# Mutating a minibinder against a Cytophagales uridine/cytidine kinase

Target, uridine/cytidine kinase from Cytophagales: MKKPYVVGITGGSASGKTYFLRSLLNHFSEDEICLISQDNYYRPLEEQPRDENNIANFDTPQSLDHDAFARDLQRLLQGETVHRMEYTFNNPNITPKELVFKPKPIIVVEGIFVFYYPDVASLLDLKIFIEAKEHIKLKRRIIRDKIERGYDLEDVLYRYERHVAPTYERYIAPFREDADIIVPNNKHINTALEMVQLFLKQKVKENA

Starting design, a 67-residue minibinder: QMTLVEVVLLLLEIFEEEYEKNGGKLTKKQKKELYKKLKKLFKPFAKANGEDQEKIFEIFWRILMKF

Here is the predicted structure of the unmutated complex.
Amino acid sequence: MKKPYVVGITGGSASGKTYFLRSLLNHFSEDEICLISQDNYYRPLEEQPRDENNIANFDTPQSLDHDAFARDLQRLLQGETVHRMEYTFNNPNITPKELVFKPKPIIVVEGIFVFYYPDVASLLDLKIFIEAKEHIKLKRRIIRDKIERGYDLEDVLYRYERHVAPTYERYIAPFREDADIIVPNNKHINTALEMVQLFLKQKVKENA
Amino acid sequence: QMTLVEVVLLLLEIFEEEYEKNGGKLTKKQKKELYKKLKKLFKPFAKANGEDQEKIFEIFWRILMKF
């Protein structure tokens, strides 16, 4: 079995990584791609860093167990099946499920810090940065968090100002220049998506 | 009758139009004029609702100024 081809997908919060990823995956079968998401490596709430107002900040590099993330990725690249419990942000309406990551010709690694952590970034063969204009990201975050999820608007704006924007500036935006492909997601992504899809279909053939 | 979040989203649309019209960058003068315009639109909701929603507007504006 040939070495998996590893795709890293990053970008700021509300840049549209999930939309790009979901759209891409629709063109592949379960046998072709394994997705490993940073979101399942959050540390428990009690271990989260606190800001100056004692509010938990889930948007720092230390908010995640990046050692476990990198270790699981390395095991997957070595041909091991990896088991991980889904992280649900202590949402009582969601029962965490066991996730099973199996080796595939393509491995997609996605998260806001996958270019930042050296032990993750060093494993990526293709680096994709999804970007959007700052006002579009703010709009998308307000719609999702206030309108769809019912959070208090002041809290949404507080967390955007104090957690989301500073993290983007410090830990995400500087790694834009490390990308092989930068994909603007202000309107639509169809041409970029098609290019990446075709490239990865060829990689599946090469690594199958 | 607009809710507070609908007002904030409207203000963001106005910002977006000015931002796009000016090539994705606003001068200091344009920012001052935009602040006055957005604040004027927001003020009736701060008074009418009896809550100190001025804090929400100021957080929102500080976010925009980092764009």

The site was a mostly helical surface of the target. It combined hydrophobic residues (L138, I142, I143, I147, L153, L157) with H135, Y160, a group of lysines (K133, K139, K146) and several glutamates (E134, E154, E161). The starting binder met it with helix 1, helix 3 and the terminal residue F67. All structures and binding outcomes here were computed, and none was measured experimentally.

Each variant carried one mutation and was compared with the template, meaning the best design up to that point. Mutations always refer to the binder.

Variant 1. I59R changed a helix 3 isoleucine that rested against the target's L157 and E161. Bearing this substitution, the binder was predicted to bind with about the same strength, and the template was kept. R59 retained both neighbors, reached the target's Y158 and formed a salt bridge with E161, while helix 1 picked up contacts of its own. The arginine also lay near the target's R162, so repulsion between like charges may have offset the gains.

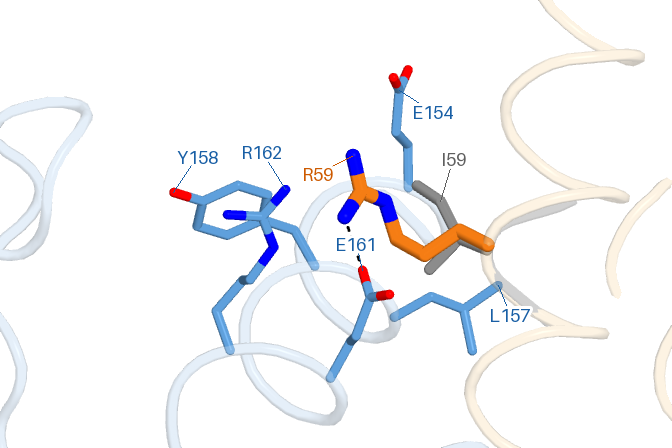
I59R beside the target's L157, Y158, E161 and R162, with the old side chain in gray, the new one in orange and target residues in blue. These views use one predicted model apiece and draw its polar contacts as dashes; the text counts only contacts that most of the models share.

Variant 2. L9E put a carboxylate in helix 1, where leucine had touched the target's K139, I142 and I143. For this binder, the mutation was predicted to hinder binding. E9 stayed against K139, without a salt bridge, and lost both isoleucines. A charged group was probably a poor replacement for a leucine that had covered hydrophobic surface, even with a lysine close by.

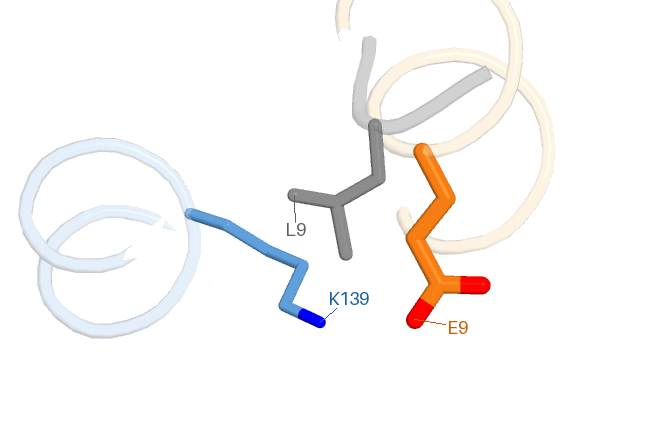
L9E near the target's K139, with the old binder overlaid on the new pose.

Variant 3. E20F replaced a helix 1 glutamate that had no persistent contact with the target. In the predictions, this variant performed on par with the template and was not adopted. F20 lay against the target's K133 and H135, but the binder's Y19 lost its hold on H135. One ring seems to have taken over from another, with little net benefit.

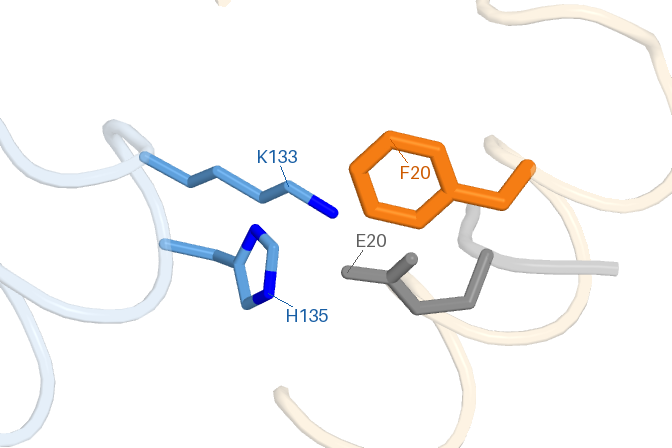
E20F with the target's K133 and H135.

Variant 4. L12K placed a lysine in helix 1, where leucine had nestled among the target's H135, L138 and K139. In this binder, the mutation sharply reduced predicted binding. The complex could not be modelled with confidence, so the contacts of K12 remained unknown. A plausible explanation was the cost of burying a positive charge beside a leucine and another lysine, together with the loss of a well-fitted hydrophobic side chain.

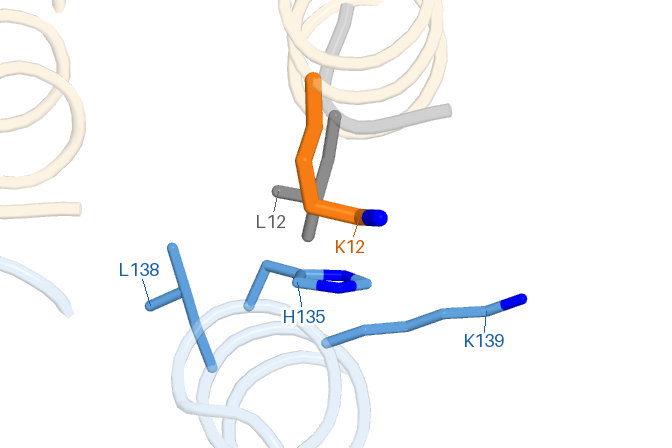
L12K with the target's H135, L138 and K139.

Variant 5. R62F exchanged a helix 3 arginine that both touched the target's E161 and formed a salt bridge with it. With this substitution, the binder was expected to bind far less strongly. F62 still reached E161 but had no charge to pair with it. This suggested that the electrostatic partnership mattered much more than simply covering the glutamate.

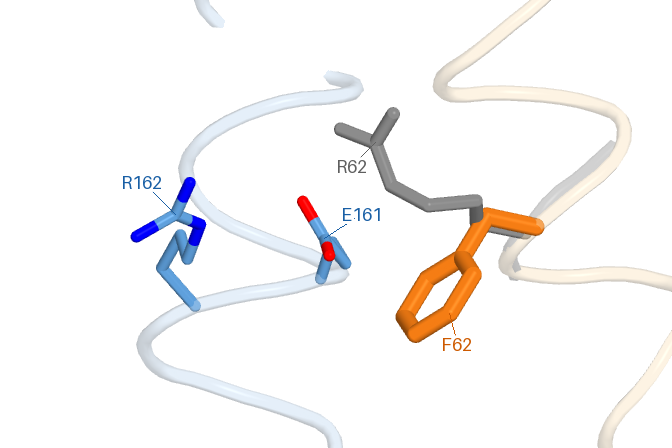
R62F with the target's E161 and R162.

Variant 6. E20Y tried another aromatic side chain in place of the helix 1 glutamate that lacked a steady partner. The mutation was computed to be roughly binding-neutral, and the template stayed. Like phenylalanine, Y20 met the target's K133 and H135 while the binder's Y19 lost contact with H135. The same trade apparently took place, and the added hydroxyl brought no evident advantage.

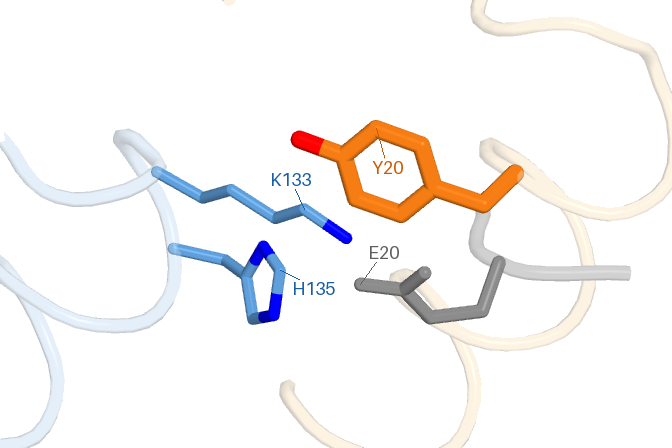
E20Y with the target's K133 and H135.

Variant 7. I63Q made a helix 3 position polar, where isoleucine had lain against the target's L157, Y160 and E161. The modelled variant performed worse than the template. Q63 kept only the contact with Y160. Its flexible, amide-tipped chain probably filled the space beside L157 less well than a branched hydrocarbon did.

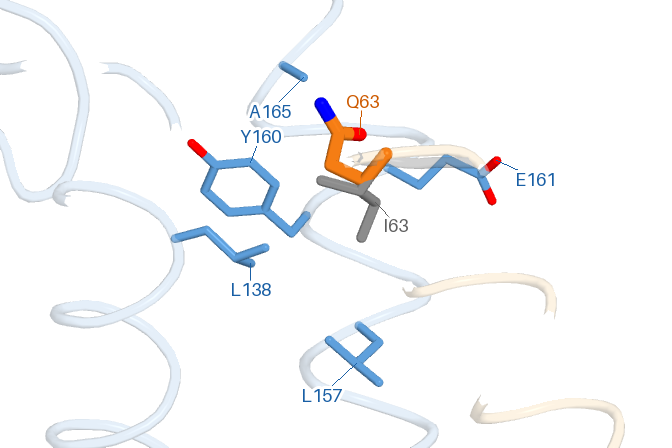
I63Q among the target's L138, L157, Y160, E161 and A165.

Variant 8. Y19I removed a helix 1 ring that had leaned on the target's H135. This did not appreciably alter predicted binding, and the mutation was not carried forward. I19 had no lasting contact with the target. The tyrosine therefore seemed to contribute little in this template, perhaps because the binder's L12, F15, E16 and F67 already surrounded H135 in the starting design.

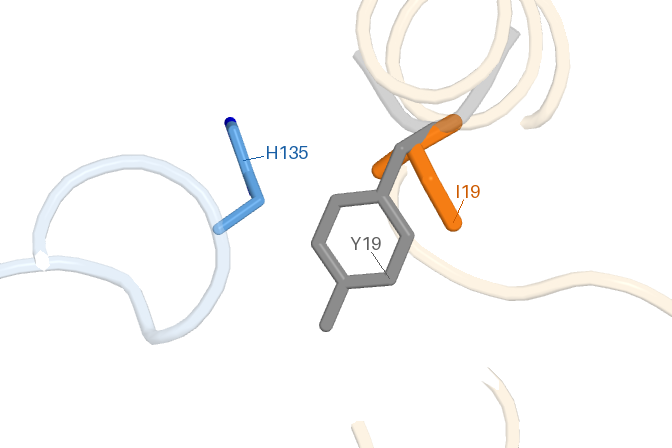
Y19I near the target's H135.

Variant 9. E16D shortened a helix 1 glutamate that touched the target's H135, removing one methylene while keeping the charge. Bearing this substitution, the binder was predicted to bind more strongly, and it became the template. D16 stayed against H135 and added a hydrogen bond to it, while the binder's Y19 gained contact with the target's K133. The shorter chain probably held its carboxylate at a better distance from the imidazole ring, with less flexibility to lose on binding.

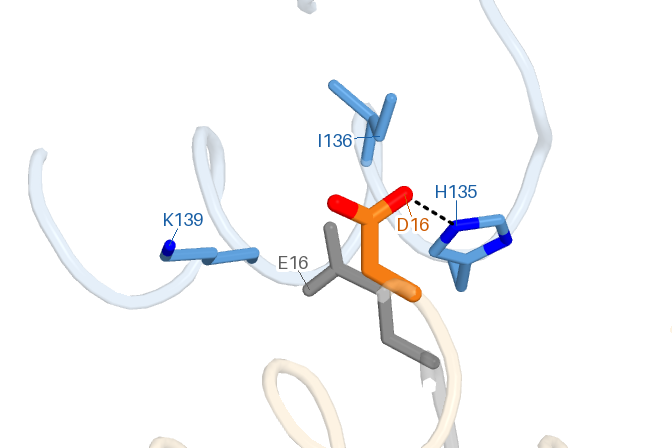
E16D with the target's H135, I136 and K139.

Variant 10. F60M, made on the E16D template, replaced a helix 3 phenylalanine that sat against the target's L138. The mutation was predicted to hinder binding severely. M60 made no steady contact, and the binder's I56 also came away from the target's L153 and E154. New salt bridges, from the binder's D16 and E20 to K133 and from R62 to E154, did not make up the loss. The rigid ring may have seated helix 3 in a way that flexible methionine could not.

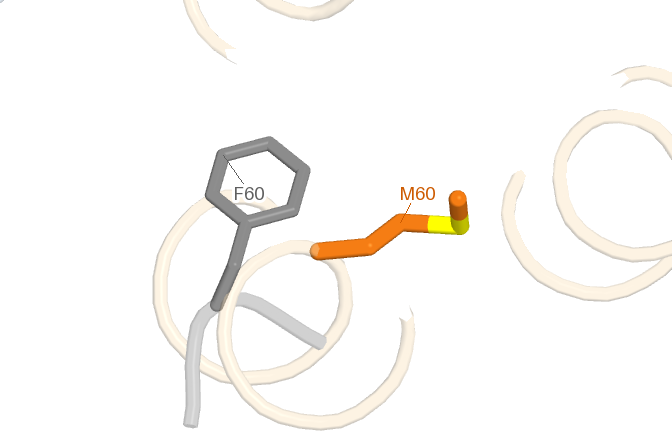
F60M with the old binder overlaid on the new pose and no target residue near enough to be drawn.

Variant 11. M65E introduced a negative charge in helix 3, at a methionine with no regular target contact. This variant performed better than the template in the calculations, so the design with both E16D and M65E became the new template. E65 made no steady contact either, which left the gain unexplained by the interface. Glutamate may have suited a solvent-facing position or shifted the overall charge favorably, but both ideas were speculative.

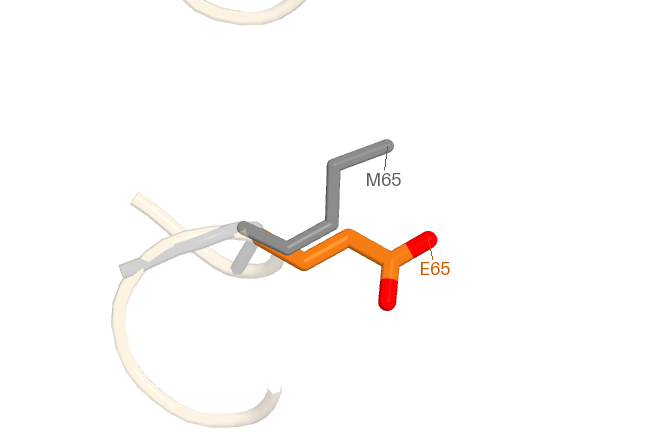
M65E, with no target residue close enough to appear.

Variant 12. Y19W enlarged the helix 1 ring that now touched the target's K133 and H135. In this binder, the mutation greatly reduced predicted binding. W19 kept both neighbors, but the binder's L12 lost H135, its L9 moved from K139 to I143, and its K55 lost a salt bridge with the target's E154. Since the smaller isoleucine had been tolerated in the earlier template, the bulk of the indole may have nudged the binder out of place.

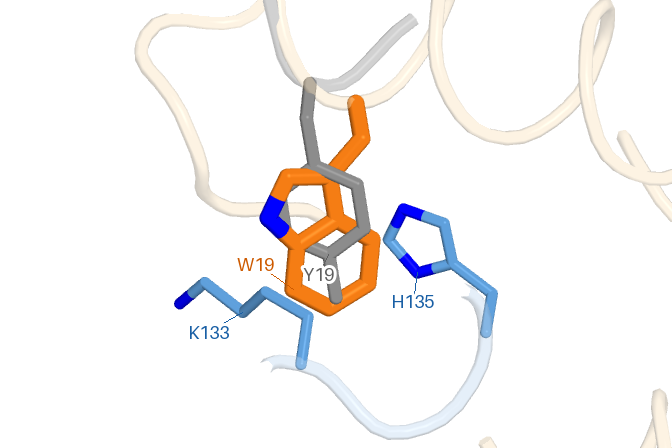
Y19W with the target's K133 and H135.

Variant 13. L38F altered helix 2, at a leucine that did not consistently touch the target. The binder was expected to bind with essentially unchanged strength, and the template was retained. F38 also stayed off the target, which probably explained the small effect. Elsewhere, the binder's D16 and E20 paired with the target's K133, and E20 left K187. L9 and L12 shifted just as they had with Y19W, so those shifts alone could not account for that variant's large drop.

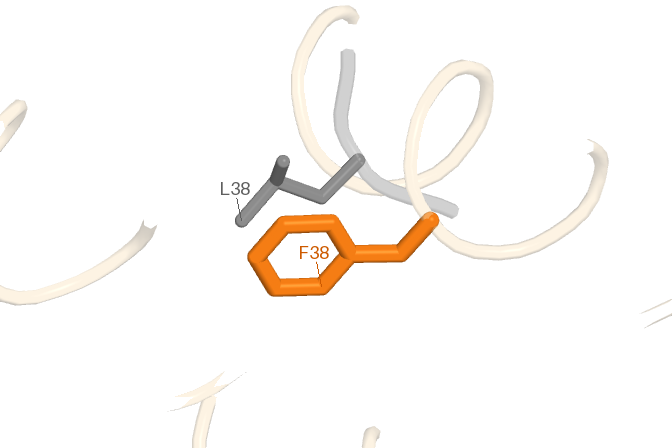
L38F, with no target residue within drawing range.

Variant 14. K55F replaced a helix 3 lysine that lay against the target's E154 and formed a salt bridge with it. For this binder, the mutation was computed to hinder binding. F55 remained beside E154, but the salt bridge was gone. As at position 62, though with a smaller penalty, a nonpolar ring appeared to be a poor partner for a target glutamate.

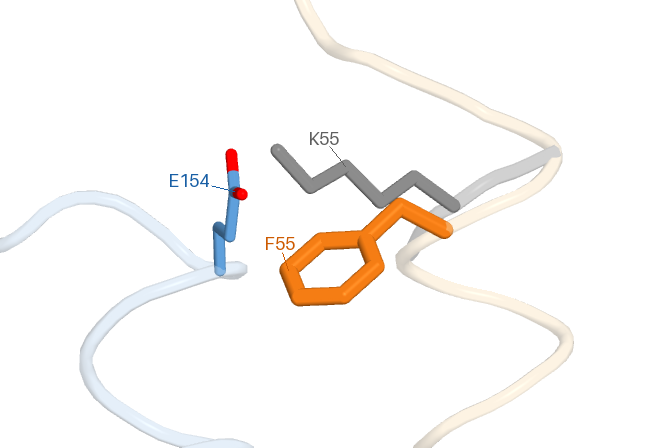
K55F with the target's E154.

Variant 15. F67Y added a hydroxyl to the binder's last residue, whose ring touched the target's E134, H135 and L138. The variant was predicted to perform worse than the template. Y67 kept E134 but left H135 and L138 for A165 and E169. Helix 1 gained some contacts, while the binder's F15 lost H135, Y19 lost K133 and F60 lost L157. The hydroxyl may have drawn the ring toward more polar surroundings, loosening the hydrophobic cluster.

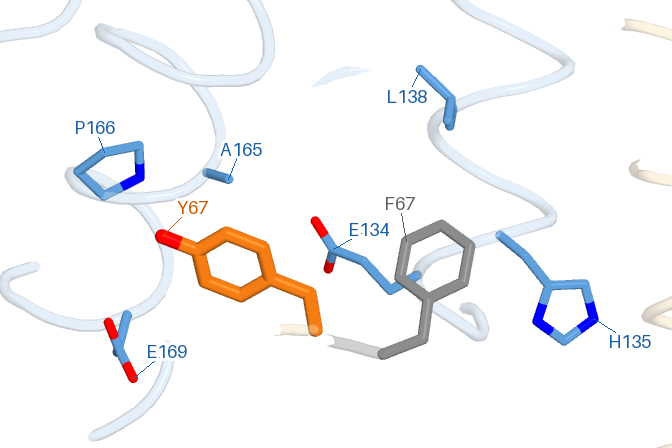
F67Y among the target's E134, H135, L138, A165, P166 and E169.

Variant 16. L12M substituted an unbranched hydrophobic chain for the helix 1 leucine set among the target's H135, L138 and K139. This mutation strongly reduced predicted binding. M12 kept L138 and K139 but exchanged H135 for I142. Salt bridges rearranged, including the loss of the one between the binder's K55 and the target's E154, and the binder's I56 lost L153. With lysine and methionine both faring so poorly, the position seemed to depend on the branched shape of leucine as well as its hydrophobicity.

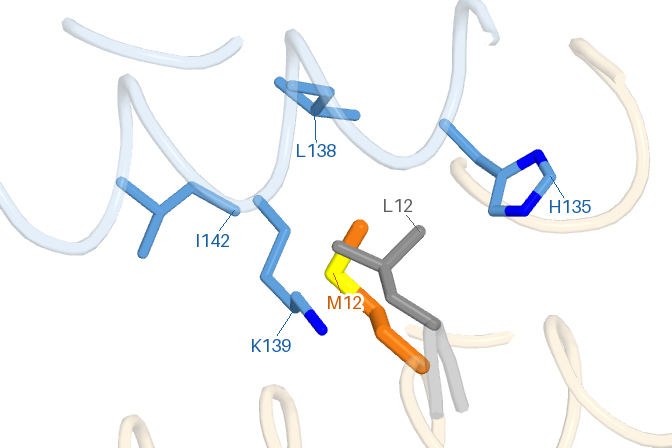
L12M with the target's H135, L138, K139 and I142.

The best design overall carried E16D and M65E, and it was predicted to bind better than the starting design, with a confidently modelled interface.

Final design: QMTLVEVVLLLLEIFDEEYEKNGGKLTKKQKKELYKKLKKLFKPFAKANGEDQEKIFEIFWRILEKF

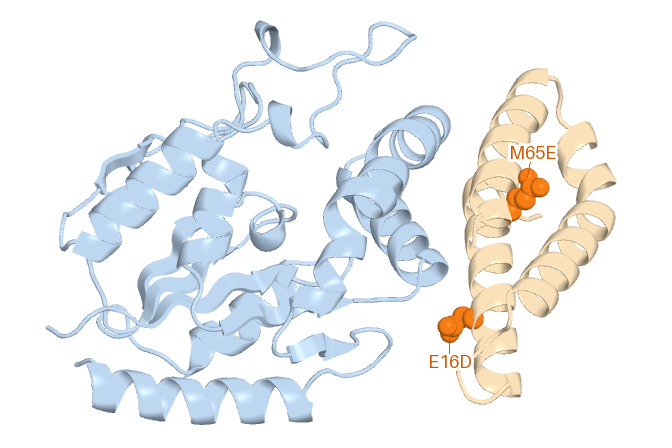
The final complex, with the target in pale blue, the binder in pale orange and the side chains that differ from the start as orange spheres.

For this target, the predictions favored a closely fitted hydrophobic center. On the binder, that meant L12 against the target's H135 and L138, L9 against I142, F60 against L138 and L157, I63 against L157 and Y160, and F67 against H135 and L138. Positions 12 and 60 were especially sensitive, since even methionine was heavily penalized. The binder's L4, V5 and I56 covered the area around the target's L153, and F15 touched H135, but none of these was tested.

Around that center, the predictions favored matched polar partners: aspartate at binder position 16 to hydrogen-bond with the target's H135, and positive side chains at 55 and 62 to pair with E154 and, above all, E161. Glutamate was preferred at 65 for reasons the contacts did not reveal, while positions 20, 38 and 59 tolerated the mutations tried without benefit. The computed results argued against adding charged or polar groups to the center, swapping its side chains for more flexible ones, replacing the salt-bridging residues at 55 and 62 with aromatic rings, or enlarging position 19 to tryptophan.